Interviewer: Which surface of the target, a phage N-6-adenine-methyltransferase, does this 69-residue minibinder cover?

Target sequence: MTEFNKDHYRTPKYVFNWLNKRFNFKVDGCASKDNALCAMYCTDDENGGFLNHKSILKLGCSIFVNPPYSDPSPFAKRAVELMAQGHLVVMLLPADKSTKWYKVIQDNATEVIDIIGGRINFLHPVTGQEVKGNNKGSIVAVFDPFMQGFITRQVELDFVKKFG

Starting binder: QEPGESDTERAVRELRQLRRRMRKARRELENSISEERYDVYARLYKVYYRQARKLAENGLYDLIYGRRR

In silico complex, binder last:
Amino acid sequence: MTEFNKDHYRTPKYVFNWLNKRFNFKVDGCASKDNALCAMYCTDDENGGFLNHKSILKLGCSIFVNPPYSDPSPFAKRAVELMAQGHLVVMLLPADKSTKWYKVIQDNATEVIDIIGGRINFLHPVTGQEVKGNNKGSIVAVFDPFMQGFITRQVELDFVKKFG
Amino acid sequence: QEPGESDTERAVRELRQLRRRMRKARRELENSISEERYDVYARLYKVYYRQARKLAENGLYDLIYGRRR
């Protein structure tokens, strides 16, 4: 049962690499030691987690976040707080605009990138292999403290795979 | 450096120029997607971000967009 918990699925390297070319992440905001994409990382437990106060993230200047999809709302709200403190937060989320947490994105993010033309197959946390059959698209929400306004962009999944 | 311009004024002017170049590169990428255009945009975004952060770290966040208050 817990082996199929999508909250623990991990980001494929090509998605991270594609974003990292632009954002040069310092911190993986939702990771474990075994799967962190950055040397600095936050776990999702209370003491070391992204949702904790800034003492955990005090050195982050650019933060990648693939949060648990069962309840992304606290993570989106935390991203807004961190942006107000001068941190860049980039969050990989389901493409589901009907949710309450999407309102936080629309009202506060500076950019949303719709990944079109396919669905990301996330990685199993134990085997590291792609888990096929994902029925949801993805967006990337950018909380950039040094930009004004809100823009939307679209990127083909094939481009992400080719250049990531 | 322009005559009579302080180091801070130059940094703000250069940051605004970087922002314009980055936005132009983004529009060019959106008009015709390629690895080369993504690399240009990504590089300019990183340079802009680094310079904007430097201003913010020095207590000059309000100057990034030229707004005061």

Designer: It covers the target's helix bearing Trp18, Lys21, Arg22 and Phe23, the loop from Asp144 to Gln148, and nearby Arg153 and Phe159. The binder's second helix makes most of the contacts. All structures and changes in binding here come from computation, not measurement.

Interviewer: Each mutant alters the binder and is compared with the parent, the best design so far. What about alanine in place of Tyr38 and proline in place of Ala56?

Designer: Tyr38 lies against the target's Trp18, Lys21 and Phe159, and Ala56 against its Phe146. The pair is predicted to be severely damaging, leaving no reliable binding arrangement. Alanine removes a large ring and proline can break the helix, so either could be responsible.

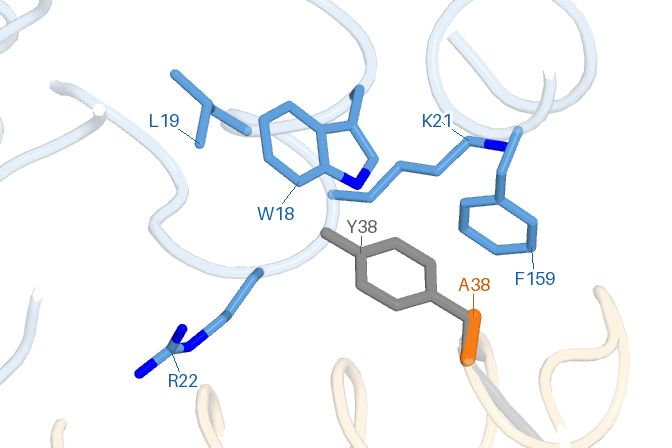
Alanine in place of Tyr38, overlaid on the parent's pose near target Trp18 and Phe159, with old side chain gray, new orange and target blue. Only one of the repeated predictions is pictured each time, with dashes for its possible hydrogen bonds; the text counts only contacts that most of the models share.

Interviewer: And isoleucine in place of Ala42, with lysine in place of Tyr45?

Designer: Both original residues touch the target's Arg22, and Tyr45 also meets its Phe23 and hydrogen-bonds to its Asp144. This mutant comes out far behind in the prediction, without a trustworthy pose. Isoleucine may crowd Arg22, and lysine may repel it.

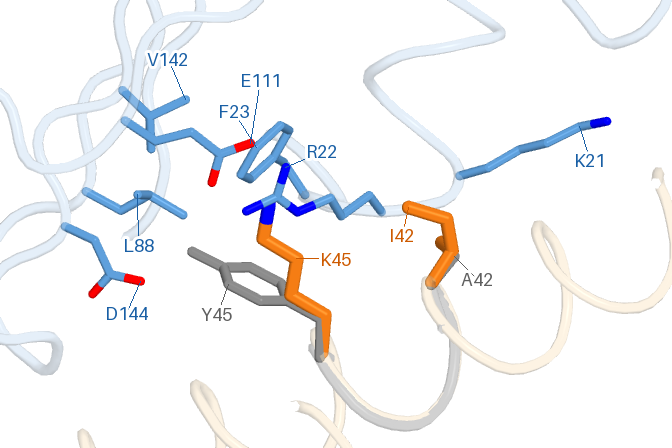
Isoleucine 42 and lysine 45, overlaid on the parent's pose near target Arg22, Phe23 and Asp144.

Interviewer: Arginine in place of Tyr38, and glutamate in place of Arg67?

Designer: Tyr38 covers the patch around the target's Trp18, while Arg67, in the binder's tail, hydrogen-bonds to target Gln148. The change is computed to be highly unfavorable, and the binder's placement becomes uncertain. A positive charge probably sits badly beside the target's Lys21 and Arg22, though the tail mutation may contribute.

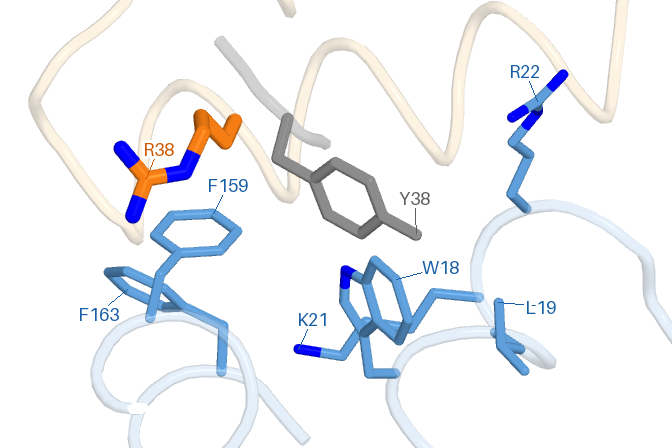
Arginine in place of Tyr38, overlaid on the parent's pose near target Trp18, Lys21 and Arg22.

Interviewer: How about phenylalanine in place of Tyr38 and histidine in place of Tyr49?

Designer: Besides packing, Tyr38 hydrogen-bonds to the backbone of target Trp18. Tyr49 rests on the target's Leu88 and Phe146. These mutations are predicted to strengthen binding, and the mutant becomes the parent. Phe38 keeps the packing without the hydrogen bond, while His49 stays against Phe146 and gains a hydrogen bond to target Asp144. That polar pairing may help, but the credit cannot be divided.

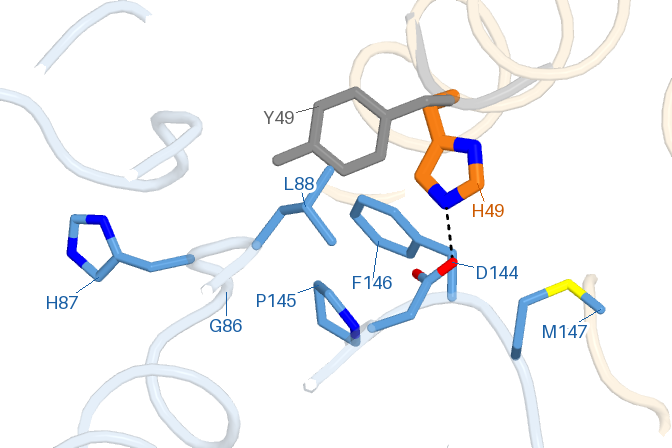
Histidine in place of Tyr49, near target Leu88, Asp144 and Phe146.

Interviewer: What of methionine in place of Leu29 and tyrosine in place of Arg53?

Designer: Leu29, in the first helix, only grazes the target's Arg153. Arg53 touches its Phe146 and bonds to the backbone of its Gly60 and Gly86. The mutant comes out behind in the prediction. Met29 reaches target Arg22 and Tyr53 adds target Leu59, but the binder shifts, separating its Ile33 from Phe159 and its Tyr41 from Arg22. Those losses may outweigh the gains.

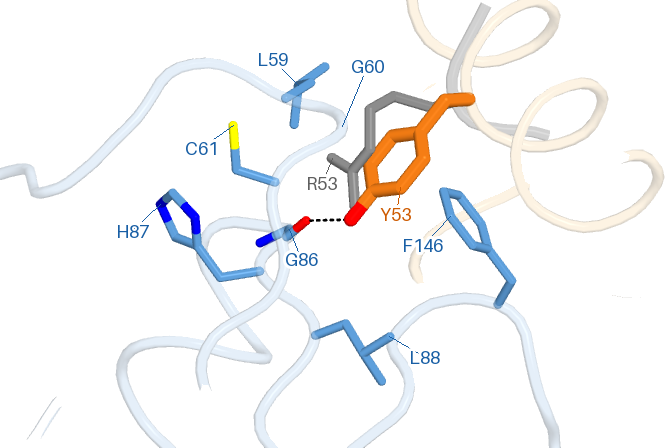
Tyrosine in place of Arg53, near target Leu59, Gly60, Gly86 and Phe146.

Interviewer: Suppose there is threonine in place of Met22 and aspartate in place of Ala42.

Designer: Met22 leans on the target's Met147, and Ala42 on its Arg22. Together they are predicted to weaken binding sharply, and no dependable pose emerges. Aspartate might seem a natural partner for arginine, but the space may be too tight. Both new residues also form helices less readily.

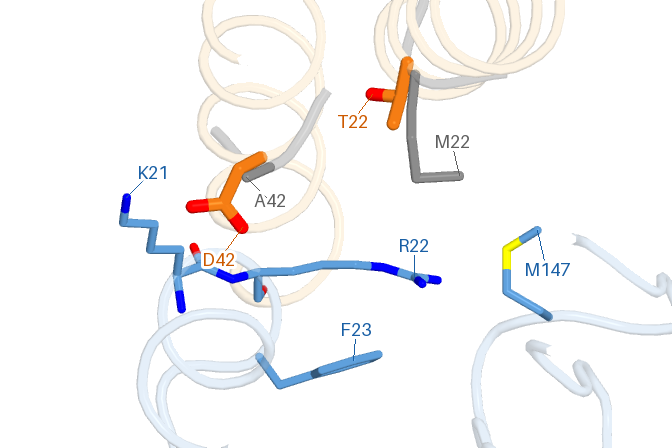
Threonine 22 and aspartate 42, overlaid on the parent's pose near target Arg22 and Met147.

Interviewer: And leucine in place of both Ile33 and Ala42?

Designer: Ile33, in the loop after the first helix, touches target Phe159, and Ala42 faces target Arg22. The pair is computed to be strongly unfavorable. Leu33 keeps its partner and Leu42 adds the target's Lys21, so the contacts offer little explanation. Still, every larger residue at 42 has accompanied a steep predicted loss, which suggests crowding.

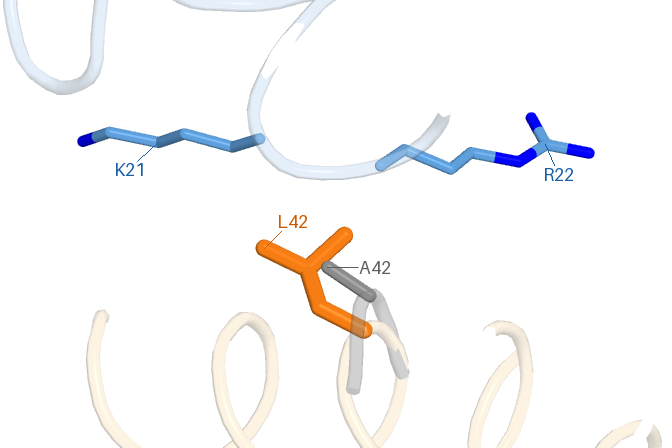
Leucine in place of Ala42, beside target Lys21 and Arg22.

Interviewer: Tryptophan in place of Tyr41, with phenylalanine in place of Tyr45?

Designer: Both tyrosines press on the target's Arg22. Tyr41 hydrogen-bonds to it, and Tyr45 to the target's Asp144. The prediction puts this mutant far behind. The new rings still pack, but both hydrogen bonds vanish, so the hydroxyls probably matter, individually or together.

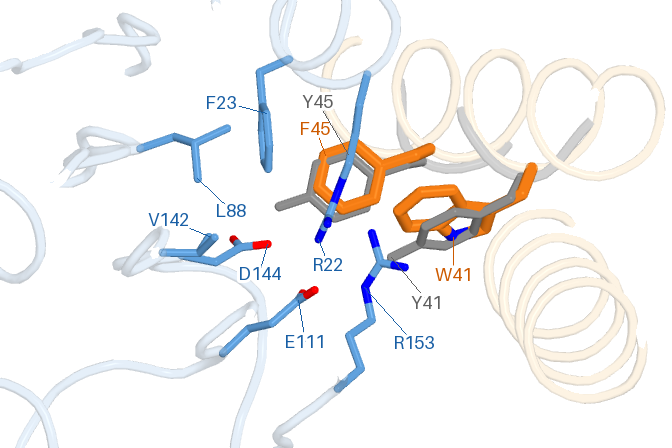
Tryptophan 41 and phenylalanine 45, near target Arg22, Phe23 and Asp144.

Interviewer: What happens with glycine in place of Ala52 and phenylalanine in place of Tyr65?

Designer: Ala52 contacts the target's Phe146, and Tyr65, just past the third helix, its Gln148. The combination is predicted to be advantageous and becomes the parent, keeping Phe38 and His49. Gly52 hardly reaches Phe146, but Phe65 spreads across the target's Phe146, Met147 and Gln148, and the binder's Arg19 and Arg23 now meet Met147. The loop seems more snugly enclosed, whichever mutation is responsible.

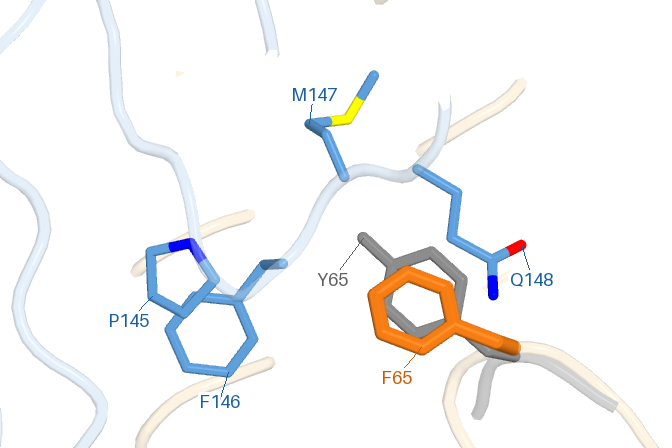
Phenylalanine in place of Tyr65, near target Phe146, Met147 and Gln148.

Interviewer: And leucine in place of Glu57, with serine in place of Phe65?

Designer: Glu57 rests on target Leu59, and Phe65 covers the target's Phe146 to Gln148. A large weakening of binding is predicted. The binder moves, and neither new residue keeps a stable contact. Serine is probably too small to stand in for the ring.

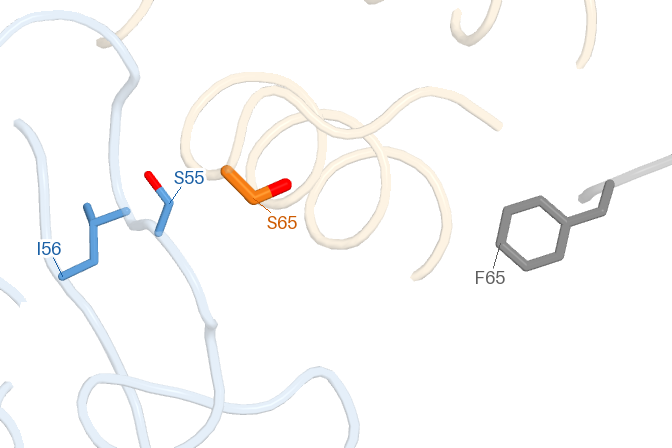
Serine in place of Phe65, with the parent overlaid on the new pose and target Ser55 and Ile56 drawn.

Interviewer: Tyrosine in place of Met22, and threonine in place of Ser34?

Designer: Met22 sits on the target's Met147, while Ser34 just brushes its Phe159. The pair is predicted to be tolerated, with essentially no change, so the parent stays. Tyr22 retains Met147 and hydrogen-bonds to target Arg22, but Thr34 has no lasting contact and the binder's Arg23 leaves Met147. Gains and losses may cancel.

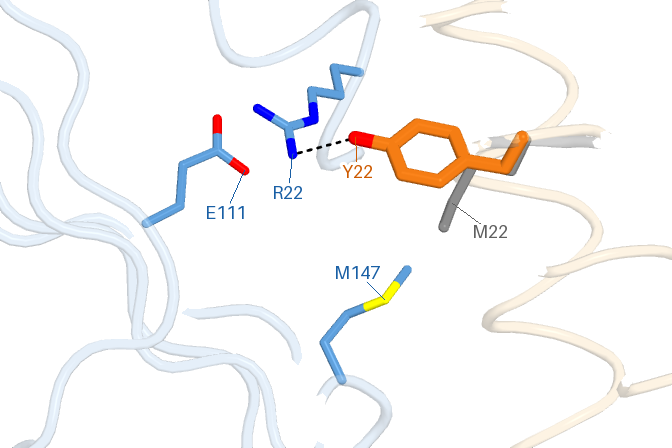
Tyrosine in place of Met22, near target Arg22, Glu111 and Met147.

Interviewer: How do isoleucine in place of Tyr48 and glutamate in place of Phe65 fare?

Designer: Both rings lie on the target's Phe146, and Tyr48 also hydrogen-bonds to its backbone. This mutant is computed to be very unfavorable. Ile48 touches target Met147 instead, and Glu65 scarcely reaches Phe146. Uncovering that hydrophobic side chain is the likely cost.

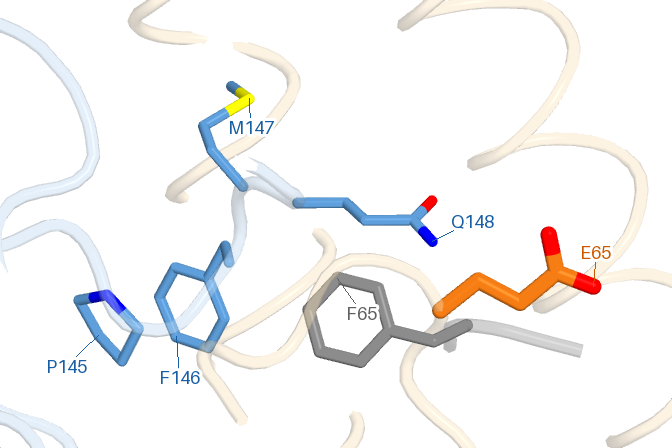
Glutamate in place of Phe65, near target Phe146, Met147 and Gln148.

Interviewer: What about tyrosine in place of Phe38 and asparagine in place of Phe65?

Designer: Phe38 packs on the target's Trp18, Lys21 and Phe159, and Phe65 on its Phe146 to Gln148. The mutant comes out far behind in the prediction. Tyr38 regains its bond to the Trp18 backbone, and Asn65 bonds to target Pro145 and Gln148 but loses Met147. Hydrogen bonds apparently cannot replace the ring at 65, though the reversion may also cost something.

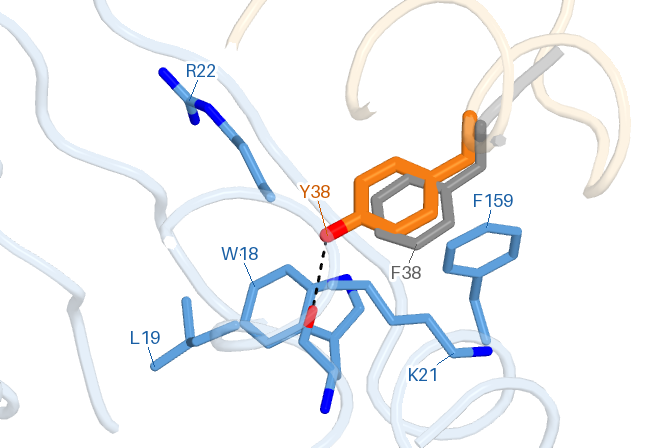
Tyrosine in place of Phe38, near target Trp18, Lys21 and Phe159.

Interviewer: Aspartate in place of both Arg19 and Glu35?

Designer: Arg19 touches the target's Met147, and Glu35 its Phe163. The change is predicted to be very damaging, with no convincing pose. Aspartate may be too short for either contact, and it reverses the charge at 19.

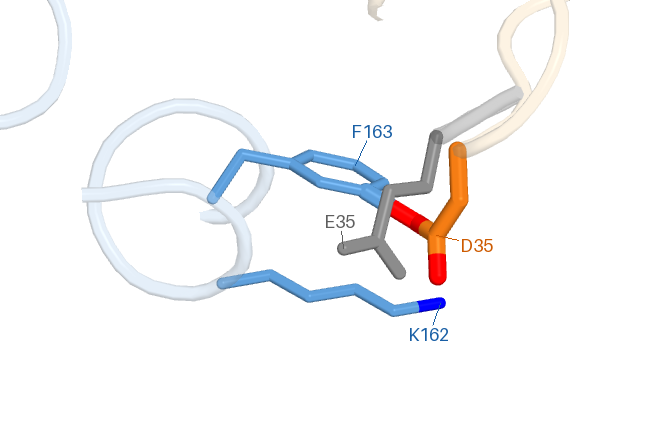
Aspartate in place of Glu35, near target Lys162 and Phe163.

Interviewer: And glutamine in place of Arg26, with leucine in place of Tyr61?

Designer: Arg26 lies along the target's Ile151 and Arg153. Tyr61, in the third helix, packs on its Pro145 and Phe146 and bonds to the Pro145 backbone. These mutations are predicted to weaken binding greatly. Gln26 nearly loses its partners, and Leu61 keeps only Phe146, so both seem to lack reach.

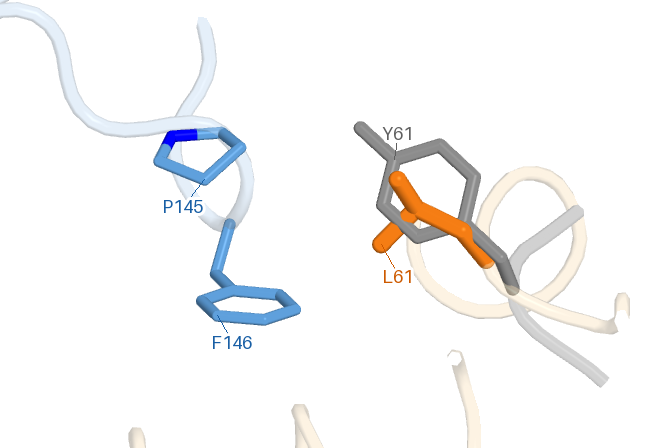
Leucine in place of Tyr61, near target Pro145 and Phe146.

Interviewer: Glutamate in place of Tyr45, and phenylalanine in place of Ala56?

Designer: Tyr45 links the target's Arg22, Phe23 and Asp144, and Ala56 touches its Phe146. The result is computed to be strongly unfavorable. Glu45 forms a salt bridge with Arg22 but loses Phe23 and sits near Asp144, which probably repels it. Phe56 trades Phe146 for the target's Gln85 and Gly86.

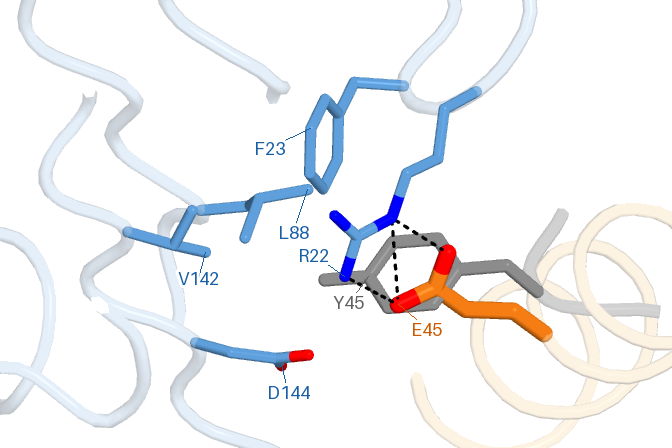
Glutamate in place of Tyr45, near target Arg22, Phe23 and Asp144.

Interviewer: What of lysine in place of Ala56 and tryptophan in place of Tyr61?

Designer: Both original residues contact target Phe146, and Tyr61 bonds to the backbone of target Pro145. The prediction leaves this mutant behind. Lys56 meets the target's Gly86 instead, while Trp61 packs as before without the hydrogen bond. Either loss could explain it.

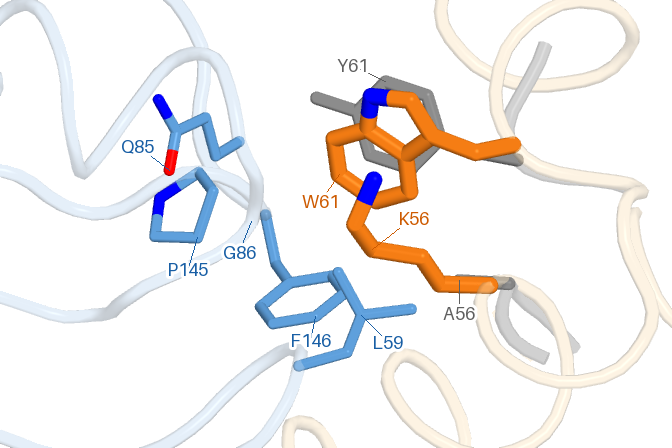
Lysine 56 and tryptophan 61, near target Gly86, Pro145 and Phe146.

Interviewer: And histidine in place of Met22, with glutamine in place of Ala56?

Designer: Met22 touches the target's Met147, and Ala56 its Phe146. This pair is computed to be unfavorable. Both contacts survive and Gln56 bonds to the backbone of target Gly86, but the binder's Arg23 and Phe65 lose Met147, and its Ile64 loses Phe146. Extra bulk at 56 may loosen the fit.

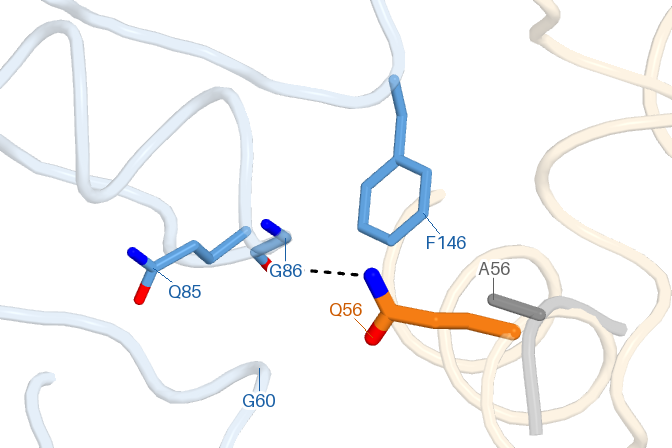
Glutamine in place of Ala56, near target Gly86 and Phe146.

Interviewer: Which design is best overall?

Designer: The one carrying Phe38, His49, Gly52 and Phe65. It comes out far ahead of the start in the prediction, with a confidently modelled interface.

Best design: QEPGESDTERAVRELRQLRRRMRKARRELENSISEERFDVYARLYKVYHRQGRKLAENGLYDLIFGRRR

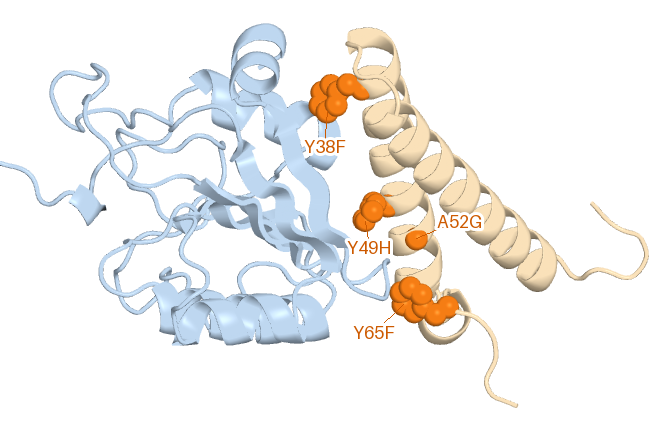
The whole complex, with target pale blue, binder pale orange and side chains that differ from the start as orange spheres.

Interviewer: So what does this target want from a binder?

Designer: The predictions favor enclosing the target's Phe146 loop with aromatic rings at binder positions 48, 61 and 65, with tyrosines at 48 and 61 to bond to its backbone. On the target's helix, they favor binder Phe38 against Trp18 and Tyr41 and Tyr45 against Arg22, with Tyr45 and His49 bonding to target Asp144. Long side chains at binder positions 19, 22 and 26 cover the target's Met147 and Ile151.

They disfavor anything larger than alanine at 42 or 56, charges at 38 or 45, and small or polar residues at 65. Since every mutant carries paired mutations, each preference is an inference.